Side-chain requirements of an antibody Fv against a DUF2577 protein

A surface that mixes carboxylates, small polar groups and hydrophobic side chains poses a problem for a binder, which must replace the water around the polar groups while fitting closely against the nonpolar ones. The site studied here, formed by strands and loops of a DUF2577 domain-containing protein from Bacillales, was of this kind. All structures and all changes in binding were predictions, not measurements.

The target sequence was: MNIFRETLTANLEEIVKINSYNTTILNVGPADIFVNFDETATVESLLIPPNMGRTFNFSDRLIKNVHVISDKETLVQIDGMR

The starting Fv was: VH: EVQLVESGGGLVQPKGSLKLSCAASGFPFQYVKMNWVRQAPGKGLEWVARILTKSRDYVTYYADSVKDRFTISRDDSQSMLYLQMNNLKTEDTAMYYCVRDFFQYWGQGTSVTVSS VL: DIQMTQSPASLSASVGETVTITCRASGNIGKYLAWFQQKQGKSPQLLVYNADNLNDGVPSRFSGSGSGTQYSLKINSLQPEDFGSYYCQHYYSYPWTFGGGTKLEIK

Folding the sequences together gives this model.
Amino acid sequence: MNIFRETLTANLEEIVKINSYNTTILNVGPADIFVNFDETATVESLLIPPNMGRTFNFSDRLIKNVHVISDKETLVQIDGMR
Amino acid sequence: EVQLVESGGGLVQPKGSLKLSCAASGFPFQYVKMNWVRQAPGKGLEWVARILTKSRDYVTYYADSVKDRFTISRDDSQSMLYLQMNNLKTEDTAMYYCVRDFFQYWGQGTSVTVSS
Amino acid sequence: DIQMTQSPASLSASVGETVTITCRASGNIGKYLAWFQQKQGKSPQLLVYNADNLNDGVPSRFSGSGSGTQYSLKINSLQPEDFGSYYCQHYYSYPWTFGGGTKLEIK
Repeated sequence: MNIFRETLTANLEEIVKINSYNTTILNVGPADIFVNFDETATVESLLIPPNMGRTFNFSDRLIKNVHVISDKETLVQIDGMR
Repeated sequence: EVQLVESGGGLVQPKGSLKLSCAASGFPFQYVKMNWVRQAPGKGLEWVARILTKSRDYVTYYADSVKDRFTISRDDSQSMLYLQMNNLKTEDTAMYYCVRDFFQYWGQGTSVTVSS
Repeated sequence: DIQMTQSPASLSASVGETVTITCRASGNIGKYLAWFQQKQGKSPQLLVYNADNLNDGVPSRFSGSGSGTQYSLKINSLQPEDFGSYYCQHYYSYPWTFGGGTKLEIK
């Protein structure tokens, strides 16, 4: 299992390669994050608030990259299970 | 409060070596990408090197002017960034800044003079 | 490698004037461009990132614009504290490069 853990820079999109049918995204905090899959993330993308994690399972779509952005500095953790 | 404090600068002869240090505090250093930027006296800014995080396998990048002579490294347990400079040339004379990604936080710099 | 051509190299203006500094990239940099201010004897400070996003704490009289290969920094209603040097930088591809700088002097 490859674990990505980095502090996001405010308003700069990070692109995390996962190459997986599932991913868990944890927002350690303290700011909201916005995520997308193989597409640009914007503040209109899926929101994950601080101290929350979400697991995404894609039945027939391999996700190559998680795109993530925040309007403030925040720590995120992202993994992909094979 | 984010703080970056460079040290290790000084006077060194051409072809000599010098190792710069940067002590970081006030943020989770191990999860932040880091850079060195330099400025020759009376000249503009030049990006020198960048090191990524453990999650990115500590991948490094260098400006062409310093590639194969300089090595950026980090010690996450001590929150330290380093720049090992070998085979120094007079054109390496500059103020060297420790810079946290994404260039929002700069240290005060440490001065390196390469002179015969 | 992408080179940044910054102009003008120096500029004199009076307090209250509006000035514009430009950077041209040798290839498309997709708005991955930042602007920095450096006052004499001080470390550089980030003004603008992603071509047009103002960094926190930067006065609203500063603004960035551009796309592709052409980018500009505009300073409205110039203040005495705005004198110093200004640099653009791209972060589209390695190596990252700065423009040559613009020295702004206030009359």

Residues were numbered sequentially along each chain, not by an antibody scheme. In the starting model, heavy Lys33 and Arg56 formed salt bridges with target Glu6 and Glu14, and heavy Arg100 formed one with target Glu73. Heavy Tyr31 lay along target Arg5 to Thr7, while the light chain met target Asn11. Each mutant was made from, and compared with, the baseline, meaning the best design up to that point.

Heavy P28T, in CDR-H1, ranked better than the starting design. The proline had only grazed target Thr7, and the threonine made no persistent contact, so the contacts did not explain the gain. The substitution was carried forward.

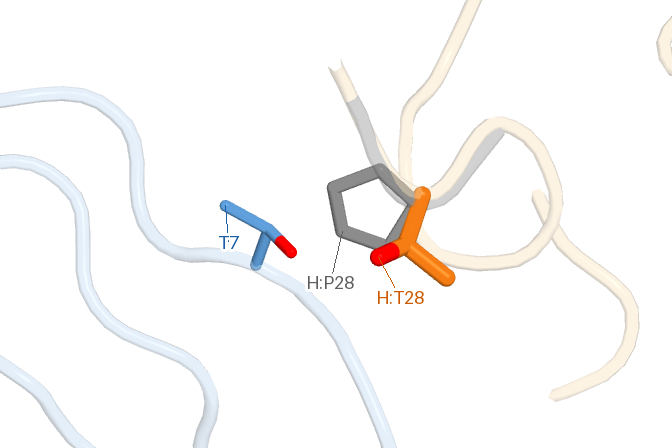
Heavy P28T beside target Thr7, with the old side chain in gray, the new one in orange and target residues in blue. Only one of the repeated predictions is pictured each time, with dashes for its possible hydrogen bonds; the text follows the consensus of the predictions, so the two can differ.

Heavy S55Y/Y105H with light N50L scored far below the baseline. Heavy Ser55 in CDR-H2 had rested against target Phe4 and hydrogen-bonded to the backbone of target Arg5, light Asn50 had bonded to the backbone of target Asn11, and heavy Tyr105 had scarcely reached target Glu73. The mutant could not be placed reliably on the target. Crowding at heavy position 55 or lost hydrogen bonds may have contributed, but no substitution was tested alone.

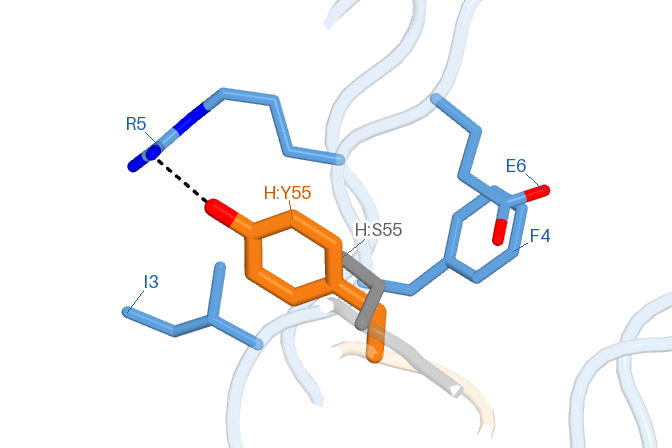
Heavy S55Y with target Ile3, Phe4, Arg5 and Glu6.

For heavy Y31S, in CDR-H1, predicted binding was far weaker. The tyrosine had packed against target Arg5, Glu6 and Leu75, hydrogen-bonded to Arg5, and paired its backbone with that of target Thr7. No dependable complex emerged with serine, which suggested that a hydroxyl on a short side chain could not replace the broad ring.

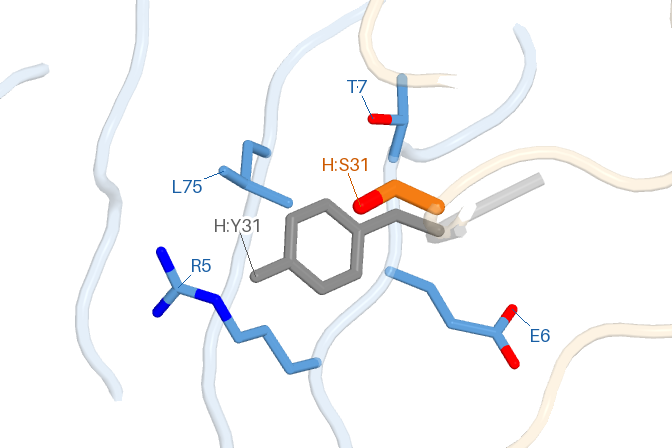
Heavy Y31S with target Arg5, Glu6, Thr7 and Leu75.

Heavy R56M, in CDR-H2, was computed to be highly unfavorable. Besides its salt bridges to target Glu6 and Glu14, the arginine had lain against target Phe4 and hydrogen-bonded to the backbone of target Ile15. Methionine offered length without charge or side-chain hydrogen-bond donors, a likely reason why the binding mode became uncertain.

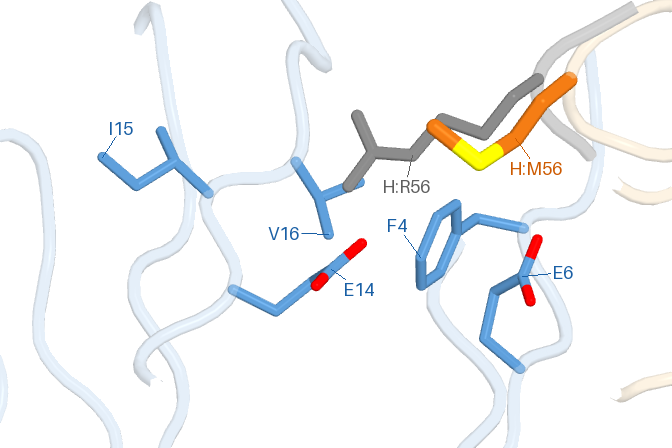
Heavy R56M with target Phe4, Glu6, Glu14, Ile15 and Val16.

Heavy R100E/F102Y with light Y49P ranked far worse. In CDR-H3, heavy Arg100 had paired with target Glu73, and heavy Phe102 had covered target Thr9 and Leu12. Light Tyr49, a framework residue, had packed against and hydrogen-bonded to target Asn11. The mutant had no well-defined placement. Charge reversal beside a glutamate and replacement of a ring by proline were both plausible causes, although their effects could not be separated.

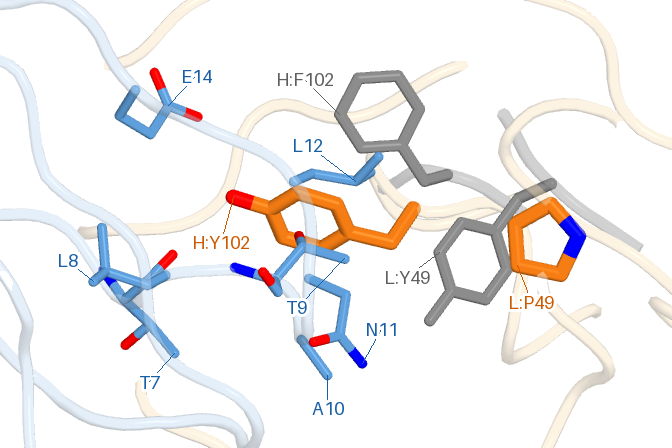
Heavy F102Y and light Y49P laid onto the earlier design's pose, with target Thr7 through Leu12 and Glu14.

Heavy Y31I was far inferior by the score and gave no trustworthy geometry. Hydrophobicity alone therefore seemed insufficient against target Arg5, Glu6 and Leu75, as the branched side chain lacked both the flat face and the hydroxyl of tyrosine.

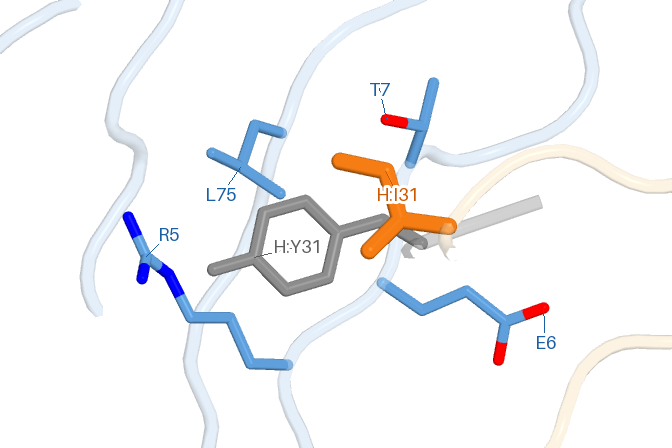
Heavy Y31I with target Arg5, Glu6, Thr7 and Leu75.

With light N53F, in CDR-L2, predicted binding was stronger. The original asparagine had no stable contact, whereas the phenylalanine lay against target Asn11. The ring probably helped by covering more of this loop without sacrificing an interaction of its predecessor. This mutant became the baseline.

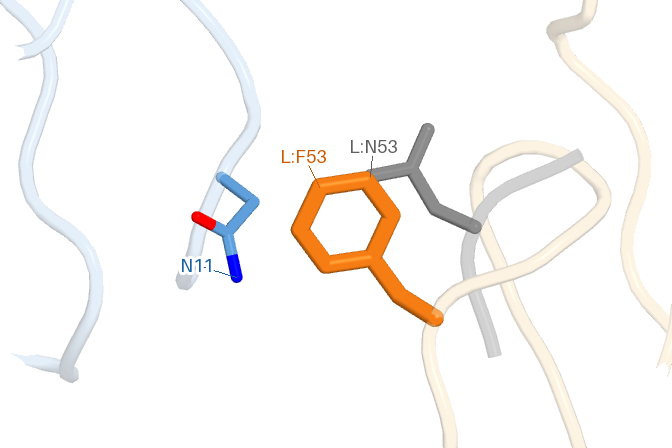
Light N53F with target Asn11.

Heavy Y31D scored far below the new baseline, and its position on the target was unresolved. Although aspartate could in principle have paired with target Arg5, it removed the aromatic surface and would have brought negative charge near target Glu6. Loss of the tyrosine's packing was the simplest explanation shared with serine and isoleucine.

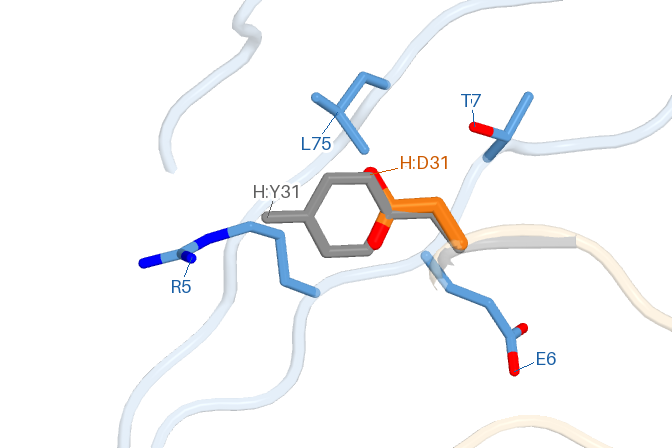
Heavy Y31D laid onto the earlier design's pose, with target Arg5, Glu6, Thr7 and Leu75.

Heavy S55T/R56H with light D56S was computed to be strongly unfavorable, and no reliable complex was obtained. Threonine kept a hydroxyl but added a branch near target Phe4, while light Asp56 had made no lasting contact. Histidine, shorter than arginine and mostly neutral, was unlikely to preserve the salt bridges to target Glu6 and Glu14. That reading agreed with heavy R56M, but the histidine was not tested separately.

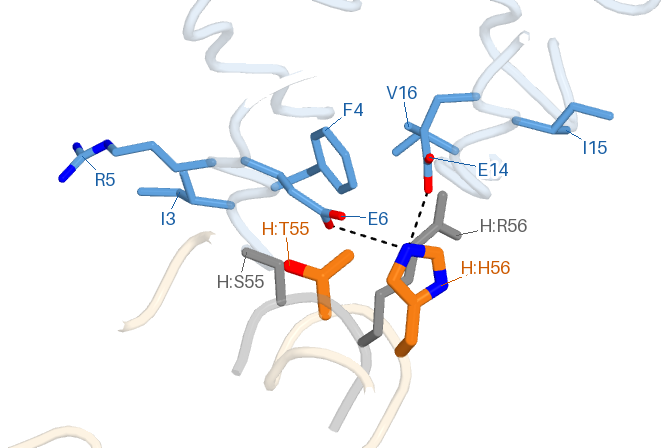
Heavy S55T/R56H with target Ile3 through Glu6 and Glu14 through Val16.

Predicted binding was much weaker for heavy S55L/F102K with light Y49R. These substitutions removed the serine that bonded to the backbone of target Arg5, the ring over target Thr9 and Leu12, and the tyrosine that now leaned on target Ala10 and bonded to target Asn11. Flexible cations may have been poor replacements for the rings, but without a credible model the cause remained open.

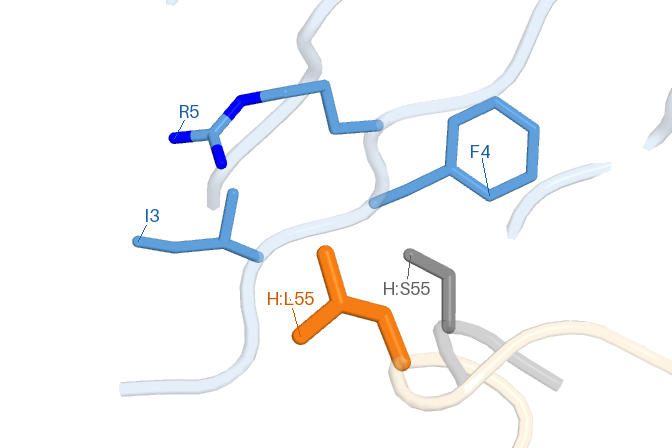
Heavy S55L with target Ile3, Phe4 and Arg5.

Heavy R56L ranked far worse and left the orientation of the Fv uncertain. Like methionine, leucine might have suited target Phe4 but offered nothing to target Glu6 and Glu14, reinforcing the inference that the guanidinium group mattered.

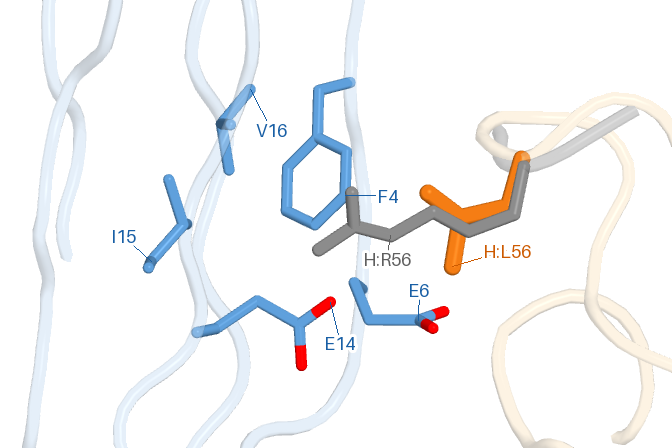
Heavy R56L with target Phe4, Glu6, Glu14, Ile15 and Val16.

Light F53K scored below the baseline. The packing against target Asn11 disappeared, and lysine found no consistent partner. This supported the view that the ring's contact had been useful, and light Phe53 was retained.

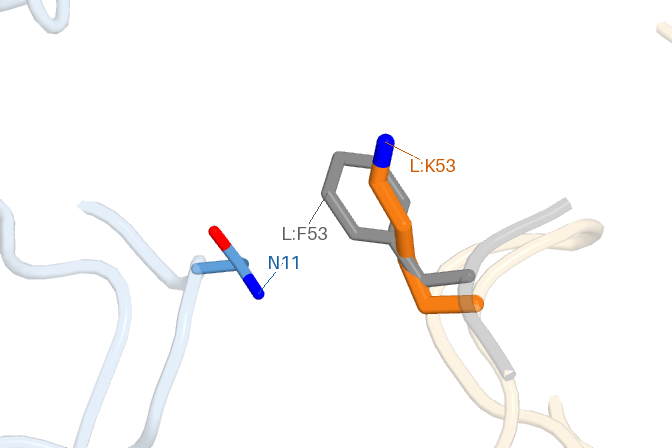
Light F53K with target Asn11.

Heavy V32H, in CDR-H1, was computed to be favorable. Valine had only brushed target Thr7, whereas the larger imidazole settled against it. Heavy Asp101 also came close to the like-charged target Glu73, but the added packing apparently outweighed any repulsion. The histidine joined the baseline.

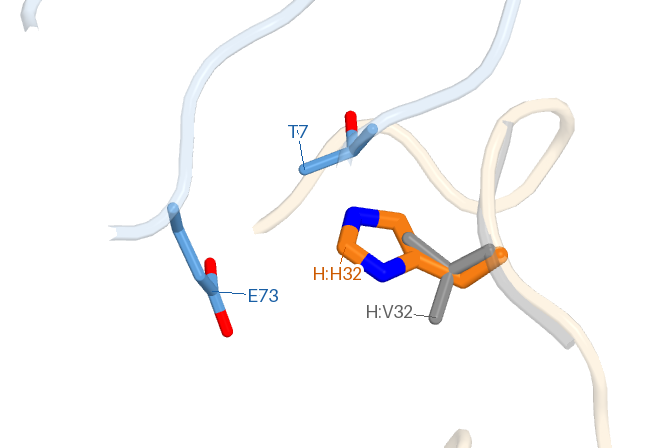
Heavy V32H with target Thr7 and Glu73.

Heavy Y31E/R100K/F102I was far inferior by the score and yielded no convincing arrangement. Lysine preserved the charge that had faced target Glu73, but the rings against target Arg5 and Leu12 were both gone. Given the single mutants at heavy position 31, losing that tyrosine could have sufficed, so little could be concluded about the other substitutions.

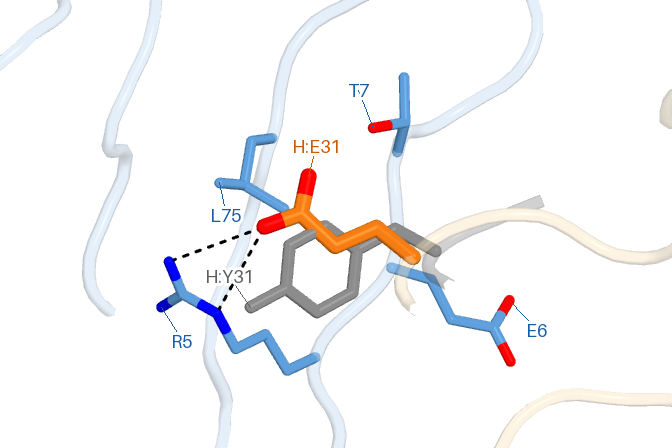
Heavy Y31E with target Arg5, Glu6, Thr7 and Leu75.

Heavy F102Y with light N50Q/N55K ranked better and became the baseline. Heavy Tyr102 kept the packing against target Thr9 and Leu12 and added a hydrogen bond to target Glu14. Light Gln50 rested on target Leu12 in place of the earlier bond to the target Asn11 backbone, while light position 55 still had no regular contact. Elsewhere, light Tyr91 gained packing against target Leu12 and heavy Arg56 against target Glu6, although heavy Tyr31 lost its hydrogen bond to target Arg5. No single substitution could be credited, but the result suggested that heavy F102Y had not caused the earlier loss alongside heavy R100E and light Y49P.

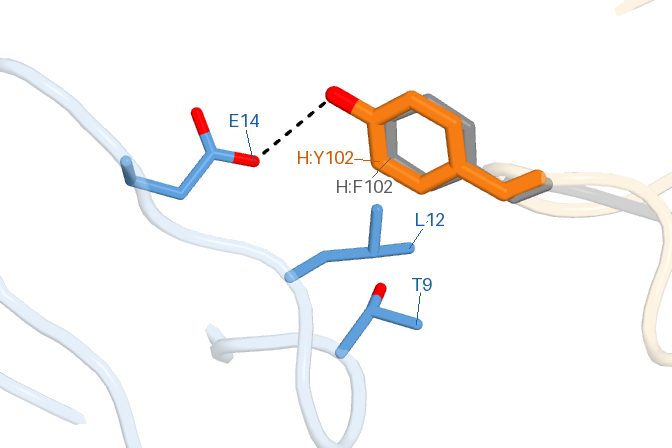
Heavy F102Y with target Thr9, Leu12 and Glu14.

For heavy Y102L, predicted binding was weaker. Leucine still reached target Thr9 but not target Leu12 or Glu14, and light Gln50 and Tyr91 also lost their packing against that leucine. The hydrogen bond from heavy Tyr31 to target Arg5 returned without making up the deficit. Heavy Tyr102, which thus appeared to support the contacts around target Leu12, was kept.

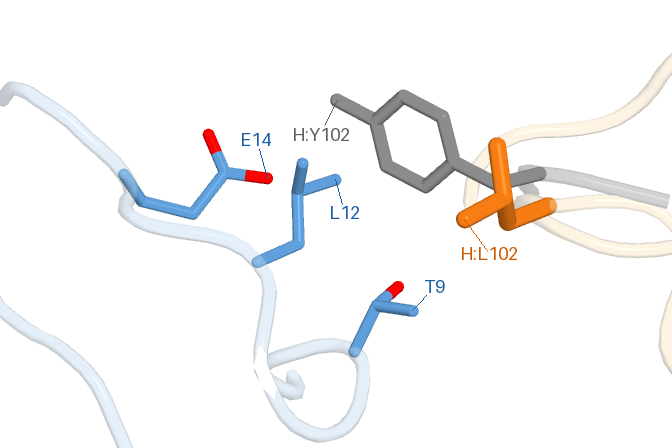
Heavy Y102L with target Thr9, Leu12 and Glu14.

The best design overall carried heavy P28T/V32H/F102Y and light N50Q/N53F/N55K. It ranked far better than the start, and its interface was predicted with confidence.

Its sequence was: VH: EVQLVESGGGLVQPKGSLKLSCAASGFTFQYHKMNWVRQAPGKGLEWVARILTKSRDYVTYYADSVKDRFTISRDDSQSMLYLQMNNLKTEDTAMYYCVRDYFQYWGQGTSVTVSS VL: DIQMTQSPASLSASVGETVTITCRASGNIGKYLAWFQQKQGKSPQLLVYQADFLKDGVPSRFSGSGSGTQYSLKINSLQPEDFGSYYCQHYYSYPWTFGGGTKLEIK

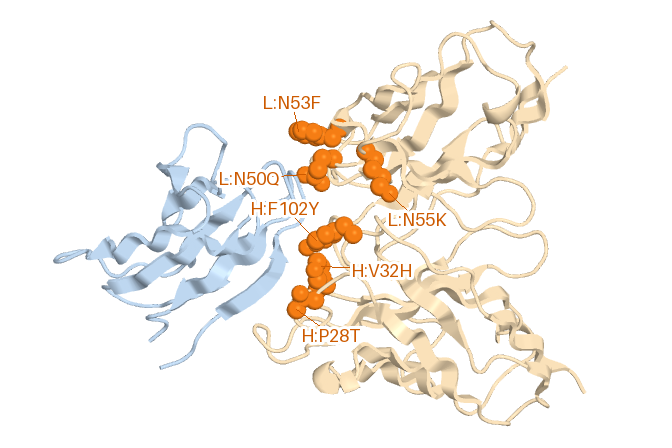
The whole final complex, with the target in pale blue, the binder in pale orange and side chains that differ from the start as orange spheres.

Taken together, the predictions favored an interface anchored by heavy Tyr31, with its ring against target Arg5, Glu6 and Leu75, and by heavy Arg56, with its charge between target Glu6 and Glu14. Heavy Lys33, Thr53, Ser55 and Arg100 and light Tyr49 supplied further salt bridges and hydrogen bonds, although none was varied alone. Around this core, the models preferred rings: histidine at heavy position 32 against target Thr7, phenylalanine at light position 53 against target Asn11, and tyrosine at heavy position 102, where it both covered target Thr9 and Leu12 and bonded to target Glu14. They disfavored small, aliphatic or acidic replacements for heavy Tyr31, neutral replacements for heavy Arg56, leucine at heavy position 102 and lysine at light position 53.